Substitutions in a nanobody directed at a BamE domain-containing protein

The target was an outer membrane protein assembly factor BamE domain-containing protein from Gammaproteobacteria, possibly a single domain of it. The site lay on a group of β-strands and their adjoining loops.

Target sequence: MKTKLAIIALSALALTACSKLTKENYDKLEMGMTQDEVEAILGSADNCGKTMGTMACTWGNEDSKHVKIVFMGDKAVTFTYDGLK

Starting nanobody (VHH) sequence: EVQLLESGGGEVQPGGSLRLSCAASGFISSNALMSWYRQAPGKQREWVSTILSGDSTTYAESVKGRFTISRDNAKNTLYLQMSSLRAEDTAVYYCAKFKSDNPFPPGGDDLDIYWGQGTLVTVKP

Structure prediction before any mutation:
Amino acid sequence: MKTKLAIIALSALALTACSKLTKENYDKLEMGMTQDEVEAILGSADNCGKTMGTMACTWGNEDSKHVKIVFMGDKAVTFTYDGLK
Amino acid sequence: EVQLLESGGGEVQPGGSLRLSCAASGFISSNALMSWYRQAPGKQREWVSTILSGDSTTYAESVKGRFTISRDNAKNTLYLQMSSLRAEDTAVYYCAKFKSDNPFPPGGDDLDIYWGQGTLVTVKP
Repeated sequence: MKTKLAIIALSALALTACSKLTKENYDKLEMGMTQDEVEAILGSADNCGKTMGTMACTWGNEDSKHVKIVFMGDKAVTFTYDGLK
Repeated sequence: EVQLLESGGGEVQPGGSLRLSCAASGFISSNALMSWYRQAPGKQREWVSTILSGDSTTYAESVKGRFTISRDNAKNTLYLQMSSLRAEDTAVYYCAKFKSDNPFPPGGDDLDIYWGQGTLVTVKP
């Protein structure tokens, strides 16, 4: 069972990184946090894009649980979420 | 409903200064998130500066050190003090306020913003 247990353990570690997307962690976010500070709480953003010179980043999937944050000058300004437990 | 009206634009020489004002009608929370954007001819509108709750401020790199955002809550007015103006600062400047009184609305879409009509700043060559 060594090979299957190793695969399960690696999968669990990957899912643990994704599991940082929780209501408890979302509630730790504060206006003015840098992207690095946000990512220390939520993990790395899944997608980021620029619009009008600002940065909008998304954690998760917009069809399921997600967080979306807009950064202006590297400071978090707006926060939205859906589907967090 | 909030209406925003910018003023203070005009022509200025390079290195000069201008102060833009944005008068807001209707109720504006003292913690409202308000911003300046600008749109140069032939370019997309771009963010310039934001004042956050607690009067913390943030600036686009292109204007940092030259522009100062501020507000006077008693007058319901947002300001942009512009110094060391350059030709690339020529644009229509727009006042903006987030429509939400709470910056953490659940299930929100993209940025929801009230826009002013703009005031033109021209920095002569």

Residues were numbered sequentially along each chain, not by an antibody scheme. In the starting model, the binder's framework lay against target Met52, CDR1 and CDR2 together covered target Met31, Met72 and Val77, and CDR3 formed backbone hydrogen bonds with target Phe79 and Tyr81. Every binding outcome, like every structure, came from prediction rather than measurement. Each step altered the working design, the best binder up to that point, and substitutions were carried forward only where stated.

Step 1. The binder received phenylalanine in place of Ser56, which had no stable target contact, and tyrosine in place of Phe98, which touched target Met72 and Thr78. The pair was predicted to boost binding and was carried forward. Phe56 lay against target Met31, Gly32, Lys75 and Val77, while Tyr98 kept only Met72 and binder Leu52 lost Val77. The added nonpolar contact at 56 was a plausible cause, although neither substitution was tested alone.

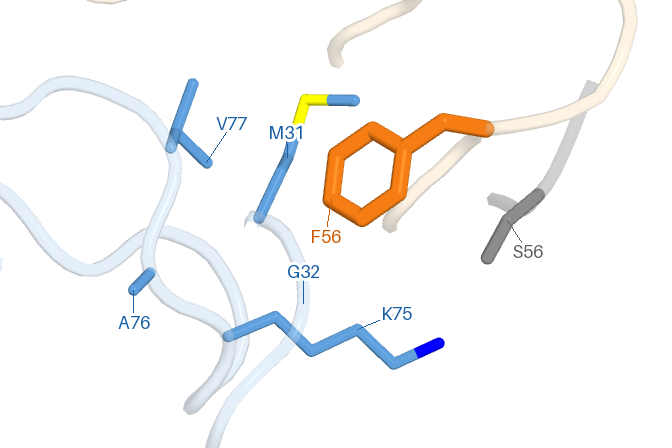
Phenylalanine (orange, new) in place of Ser56 (gray, old), with target Met31, Gly32, Lys75 and Val77 (blue). The close-ups each come from a single predicted structure, whose polar contacts are dashed; the text counts only contacts that most of the models share.

Step 2. Methionine was put in place of Tyr59, which grazed target Gly73, and tryptophan in place of Pro103, which shared a backbone hydrogen bond with target Phe79. The change was predicted to be neutral. Met59 remained marginal, and Trp103 only brushed target Phe79 and Thr80. The contacts did not explain why losing the bond cost nothing apparent.

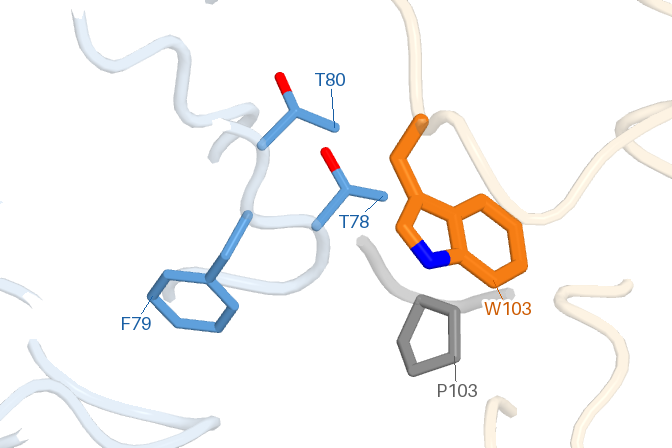
Tryptophan in place of Pro103 near target Phe79 and Thr80, with the earlier binder overlaid on the new pose.

Step 3. This variant had valine in place of Leu33, which contacted target Val77, and leucine in place of Phe56, which covered target Met31, Gly32, Lys75 and Val77. Predicted binding was essentially unchanged. The pose shifted, with Leu56 keeping only Lys75 and binder Trp115 leaving target Met52. Gains elsewhere may have compensated: Val33 added target Met31, and binder Leu52, Thr58 and Tyr98 reached target Val77, Lys75 and Thr78, respectively.

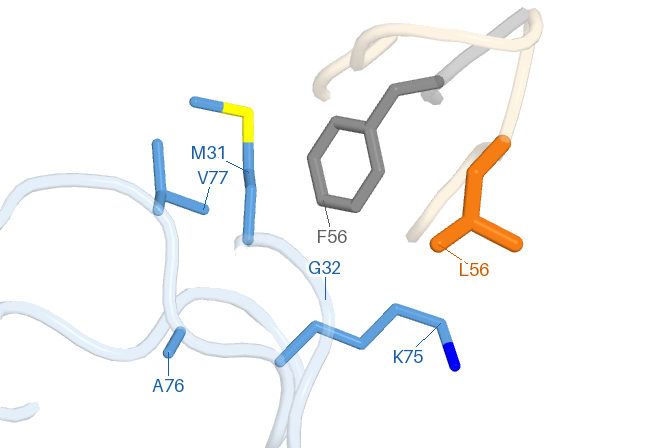
Leucine in place of Phe56, with target Met31, Lys75 and Val77.

Step 4. Threonine was introduced in place of both Pro105, which rested on target Thr80, and Asp110, which had no consistent partner. The modelled interface neither improved nor deteriorated. Thr105 exchanged the Thr80 contact for a backbone hydrogen bond with target Phe79, perhaps an even trade, and binder Phe104 reached target Leu29.

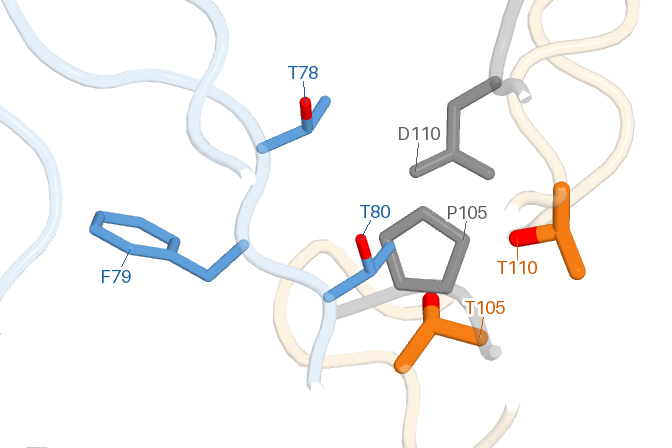
Threonines in place of Pro105 and Asp110, with target Thr78, Phe79 and Thr80.

Step 5. Leucine was tested in place of Tyr98, which leaned on target Met72. The substitution was predicted to impair binding. Leu98 scarcely reached target Thr78, and binder Phe56 lost target Met31. New CDR3 contacts with target Glu30, Met31 and Thr80 apparently did not offset the lost packing in this background.

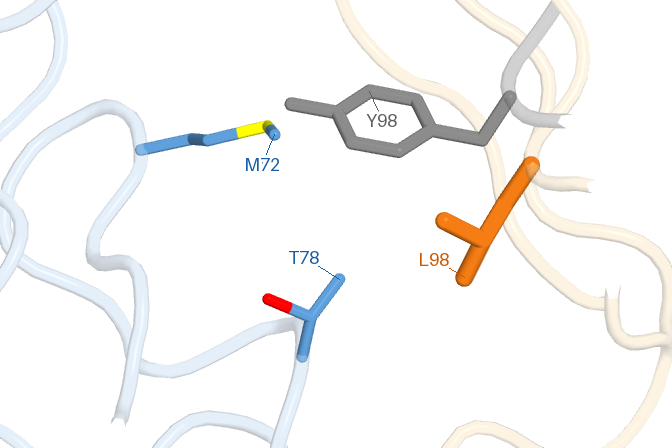
Leucine in place of Tyr98, with target Met72 and Thr78.

Step 6. The binder received tyrosine in place of Leu33, which touched target Val77, and lysine in place of Thr50, which touched target Met72. The pair was computed to be highly unfavorable. No reliable pose emerged, so contacts could not be assigned. A bulky ring, a charge or both may have been incompatible with this nonpolar patch.

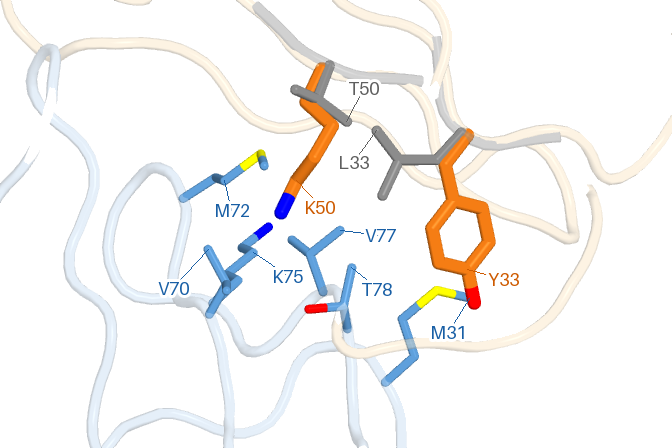
Tyrosine in place of Leu33 and lysine in place of Thr50, overlaid on the earlier pose near target Met72 and Val77.

Step 7. Tryptophan was put in place of Leu33 and histidine in place of Tyr98, residues that contacted target Val77 and Met72, respectively. The modelled interface deteriorated sharply. Trp33 spread over target Met72, Val77 and Thr78, His98 only skimmed Met72, and binder Leu52 took over Phe56's contact with Val77. The large indole may have crowded its neighbors, or the more polar histidine may have suited methionine poorly.

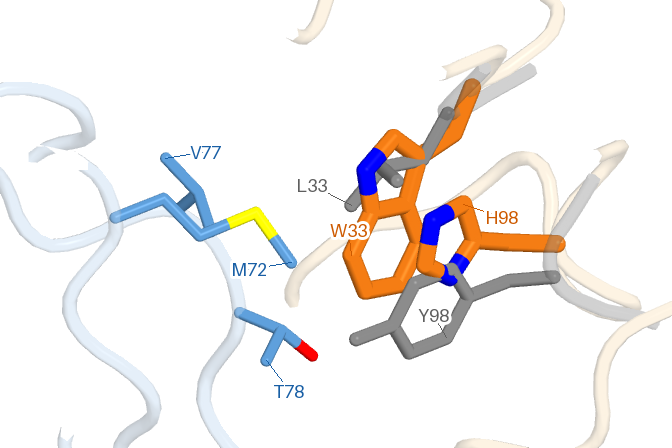
Tryptophan in place of Leu33 and histidine in place of Tyr98, with target Met72, Val77 and Thr78.

Step 8. This variant had serine in place of Gly107, then without a stable contact, and glutamate in place of Gly108, which grazed target Thr80. The combination was predicted to be neutral. Ser107 brushed Thr80, and Glu108 approached target Glu62. Repulsion between these like charges may have cancelled new packing by binder Leu52, Tyr98 and Leu111.

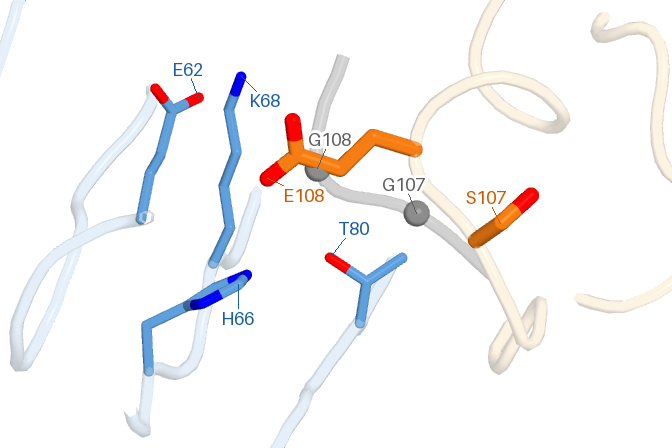
Serine in place of Gly107 and glutamate in place of Gly108, with target Glu62, His66, Lys68 and Thr80.

Step 9. Isoleucine was tested in place of Pro105, which rested on target Thr80. It was predicted to improve binding and entered the working design. Ile105 kept the Thr80 contact and added a backbone hydrogen bond with target Phe79, while binder Pro103 regained target Met31. Unlike proline, isoleucine has a backbone NH to offer a neighboring strand. Threonine had also made the bond in step 4 but lost the packing, suggesting that both mattered.

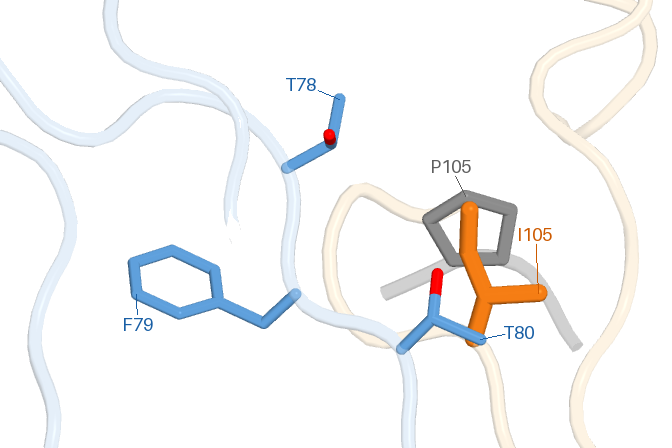
Isoleucine in place of Pro105, with target Thr78, Phe79 and Thr80.

Step 10. The binder received tryptophan in place of Pro103, which touched target Met31 and hydrogen-bonded to the Phe79 backbone, and leucine in place of Gly107, now bonded to the backbone of target Tyr81. Together they were predicted to diminish binding. Trp103 preserved both interactions, whereas Leu107 lost its bond and only skimmed target Lys68 and Val70. That loss was the likelier cause, though it was not isolated.

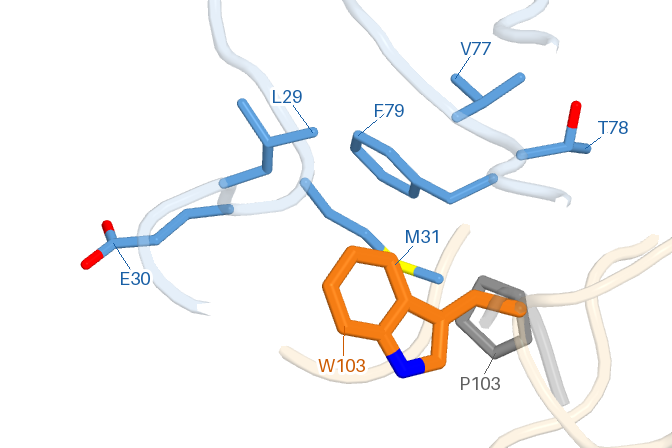
Tryptophan in place of Pro103, with target Leu29, Met31 and Phe79.

Step 11. Isoleucine was put in place of Pro103, the partner of target Met31 and Phe79. Predicted binding stayed about the same. Ile103 kept the Met31 contact and the backbone bond, and also lay against Phe79. Side-chain identity seemed to matter little here.

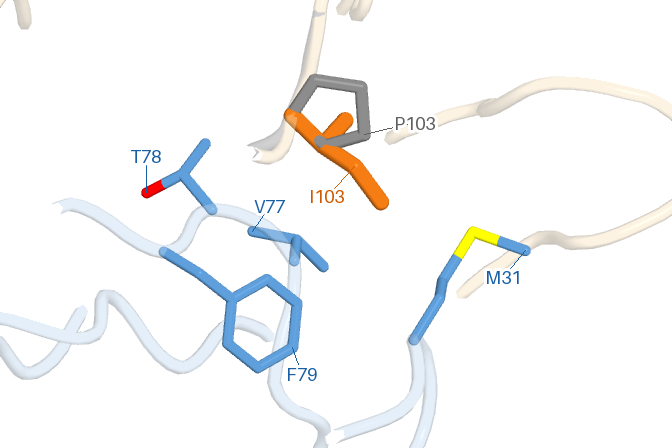
Isoleucine in place of Pro103, with target Met31 and Phe79.

Step 12. This variant had tryptophan in place of Leu33, which contacted target Val77, and tyrosine in place of Leu111, which lightly touched target Val70 and Thr78. It was predicted to be strongly deleterious. The binder could not be placed with confidence. As in steps 6 and 7, an aromatic residue occupied position 33, suggesting limited room there, although a second substitution accompanied it each time.

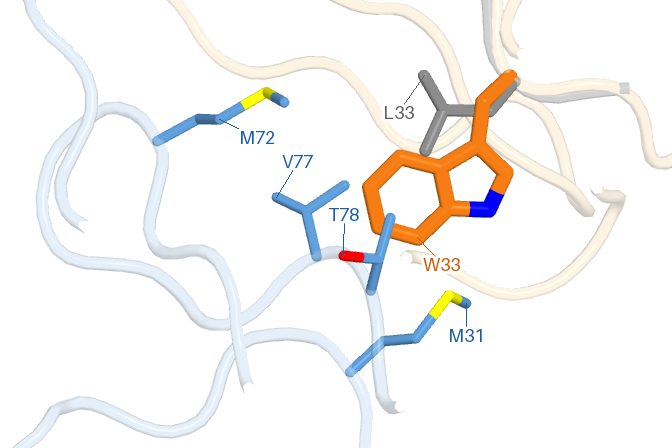
Tryptophan in place of Leu33, overlaid on the earlier pose near target Met31, Met72 and Val77.

Step 13. Phenylalanine was tested in place of Gly108, which grazed target Thr80 and Tyr81. The substitution was computed to be unfavorable. Phe108 found no lasting partner, so it may have disturbed the loop's conformation without burying its ring against the target.

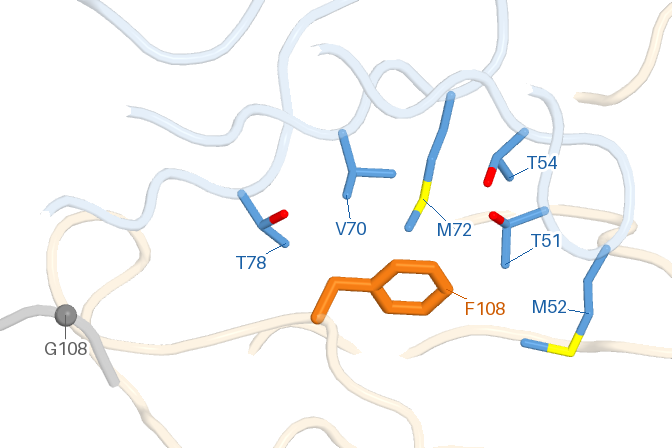
Phenylalanine in place of Gly108, with target Met52, Val70 and Met72 and the earlier binder overlaid on the new pose.

Step 14. The binder received leucine in place of Tyr98, which leaned on target Met72, and proline in place of Asp110, which lacked a stable contact. The pair was predicted to be beneficial and was carried forward. Pro110 lay against target Lys68, Val70 and Thr80, and its backbone hydrogen-bonded to Thr78. Leu98 also contacted Thr78, and binder Phe104 reached target Glu30. Because leucine alone had been unfavorable in an earlier background (step 5), the gain probably came from proline's packing and rigidity, or from the two substitutions acting together.

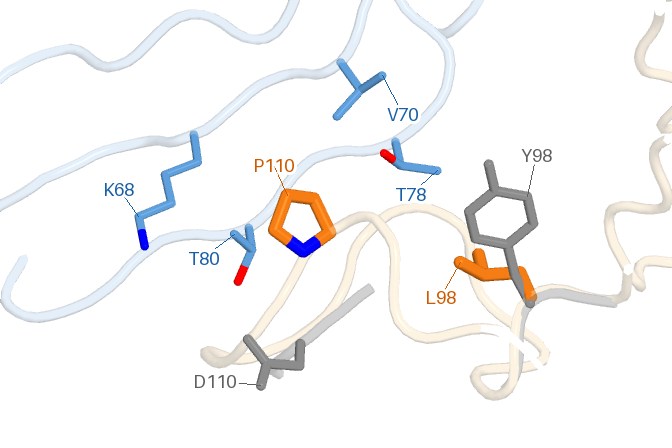
Leucine in place of Tyr98 and proline in place of Asp110 near target Lys68, Val70, Thr78 and Thr80, with the earlier binder overlaid on the new pose.

Step 15. Glutamine was put in place of Gly107, which shared a backbone hydrogen bond with target Tyr81. The change was predicted to be neutral. Gln107 instead touched and hydrogen-bonded to target Asp82, plausibly replacing the lost interaction as leucine had not in step 10.

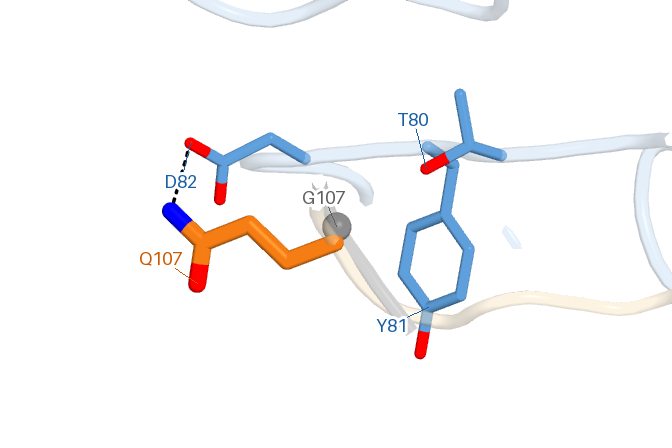
Glutamine in place of Gly107, with target Thr80, Tyr81 and Asp82.

Step 16. This variant had valine in place of Thr58, which touched target Met72 and hydrogen-bonded to its backbone, and glutamate in place of Pro110, which engaged target Lys68, Val70, Thr78 and Thr80. The modelled interface deteriorated. Val58 contacted target Met72 and Lys75 but had no hydroxyl for the bond, and Glu110 made no lasting contact. Binder Phe56 and Leu98 lost packing, while Arg45 and Leu52 gained some. Either substitution could have been responsible.

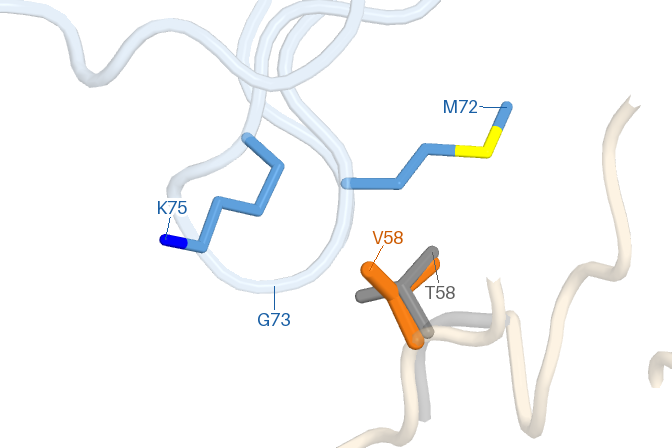
Valine in place of Thr58, with target Met72, Gly73 and Lys75.

Step 17. Glycine was put in place of Phe56, which covered target Met31, Gly32 and Val77, and glutamate in place of Gly108, which brushed target Thr80. The pair was predicted to impair binding. Gly56 had no stable contact, Glu108 remained marginal, and binder Pro110 lost target Lys68. Binder Leu33 and Leu52 picked up Met31 and Val77, apparently without making up for the ring. Its removal was the likelier cause, since Glu108 had been tolerated in step 8.

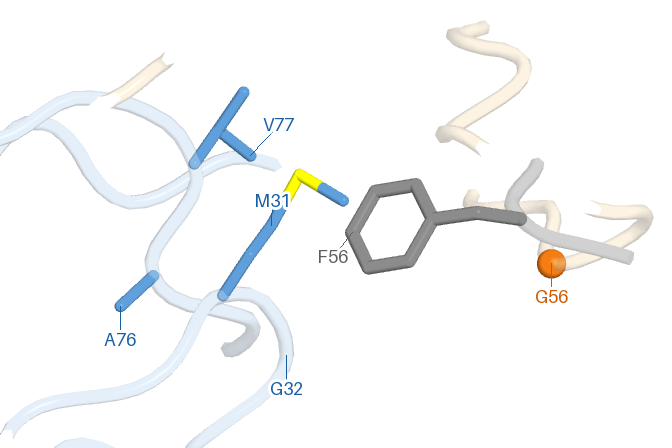
Glycine in place of Phe56, with target Met31, Gly32 and Val77.

The best design overall was that of step 14, which differed from the start by Phe56, Leu98, Ile105 and Pro110. Its interface was modelled with confidence, and it was predicted to bind far better than the starting nanobody.

Final sequence: EVQLLESGGGEVQPGGSLRLSCAASGFISSNALMSWYRQAPGKQREWVSTILSGDFTTYAESVKGRFTISRDNAKNTLYLQMSSLRAEDTAVYYCAKLKSDNPFIPGGDPLDIYWGQGTLVTVKP

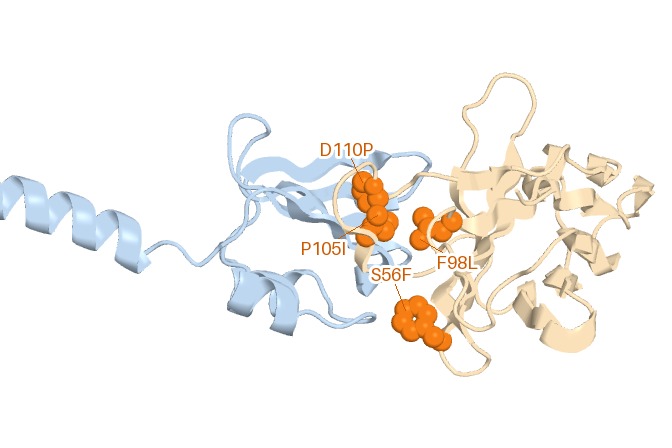
The final complex, with the target pale blue, the binder pale orange and side chains that differ from the start as orange spheres.

Overall, the predictions favored nonpolar cover of the target's methionines and valines, combined with backbone pairing along target Phe79 to Tyr81. In the binder, that meant a large hydrophobic residue at 56, a modest aliphatic one at 33, a residue at 105 able both to pack and to donate a backbone hydrogen bond, and proline at 110 alongside leucine at 98. Binder Thr50 and Thr58 met target Met72, while position 103 was permissive. Binder Tyr37, Trp47 and Trp115 around target Met52, and Leu52 and Phe104 beside target Met31, also carried the interface but were never varied. The predictions disfavored phenylalanine at 108 and, on the evidence of paired substitutions only, aromatic residues at 33, lysine at 50, glycine at 56, leucine at 107, and valine at 58 with glutamate at 110.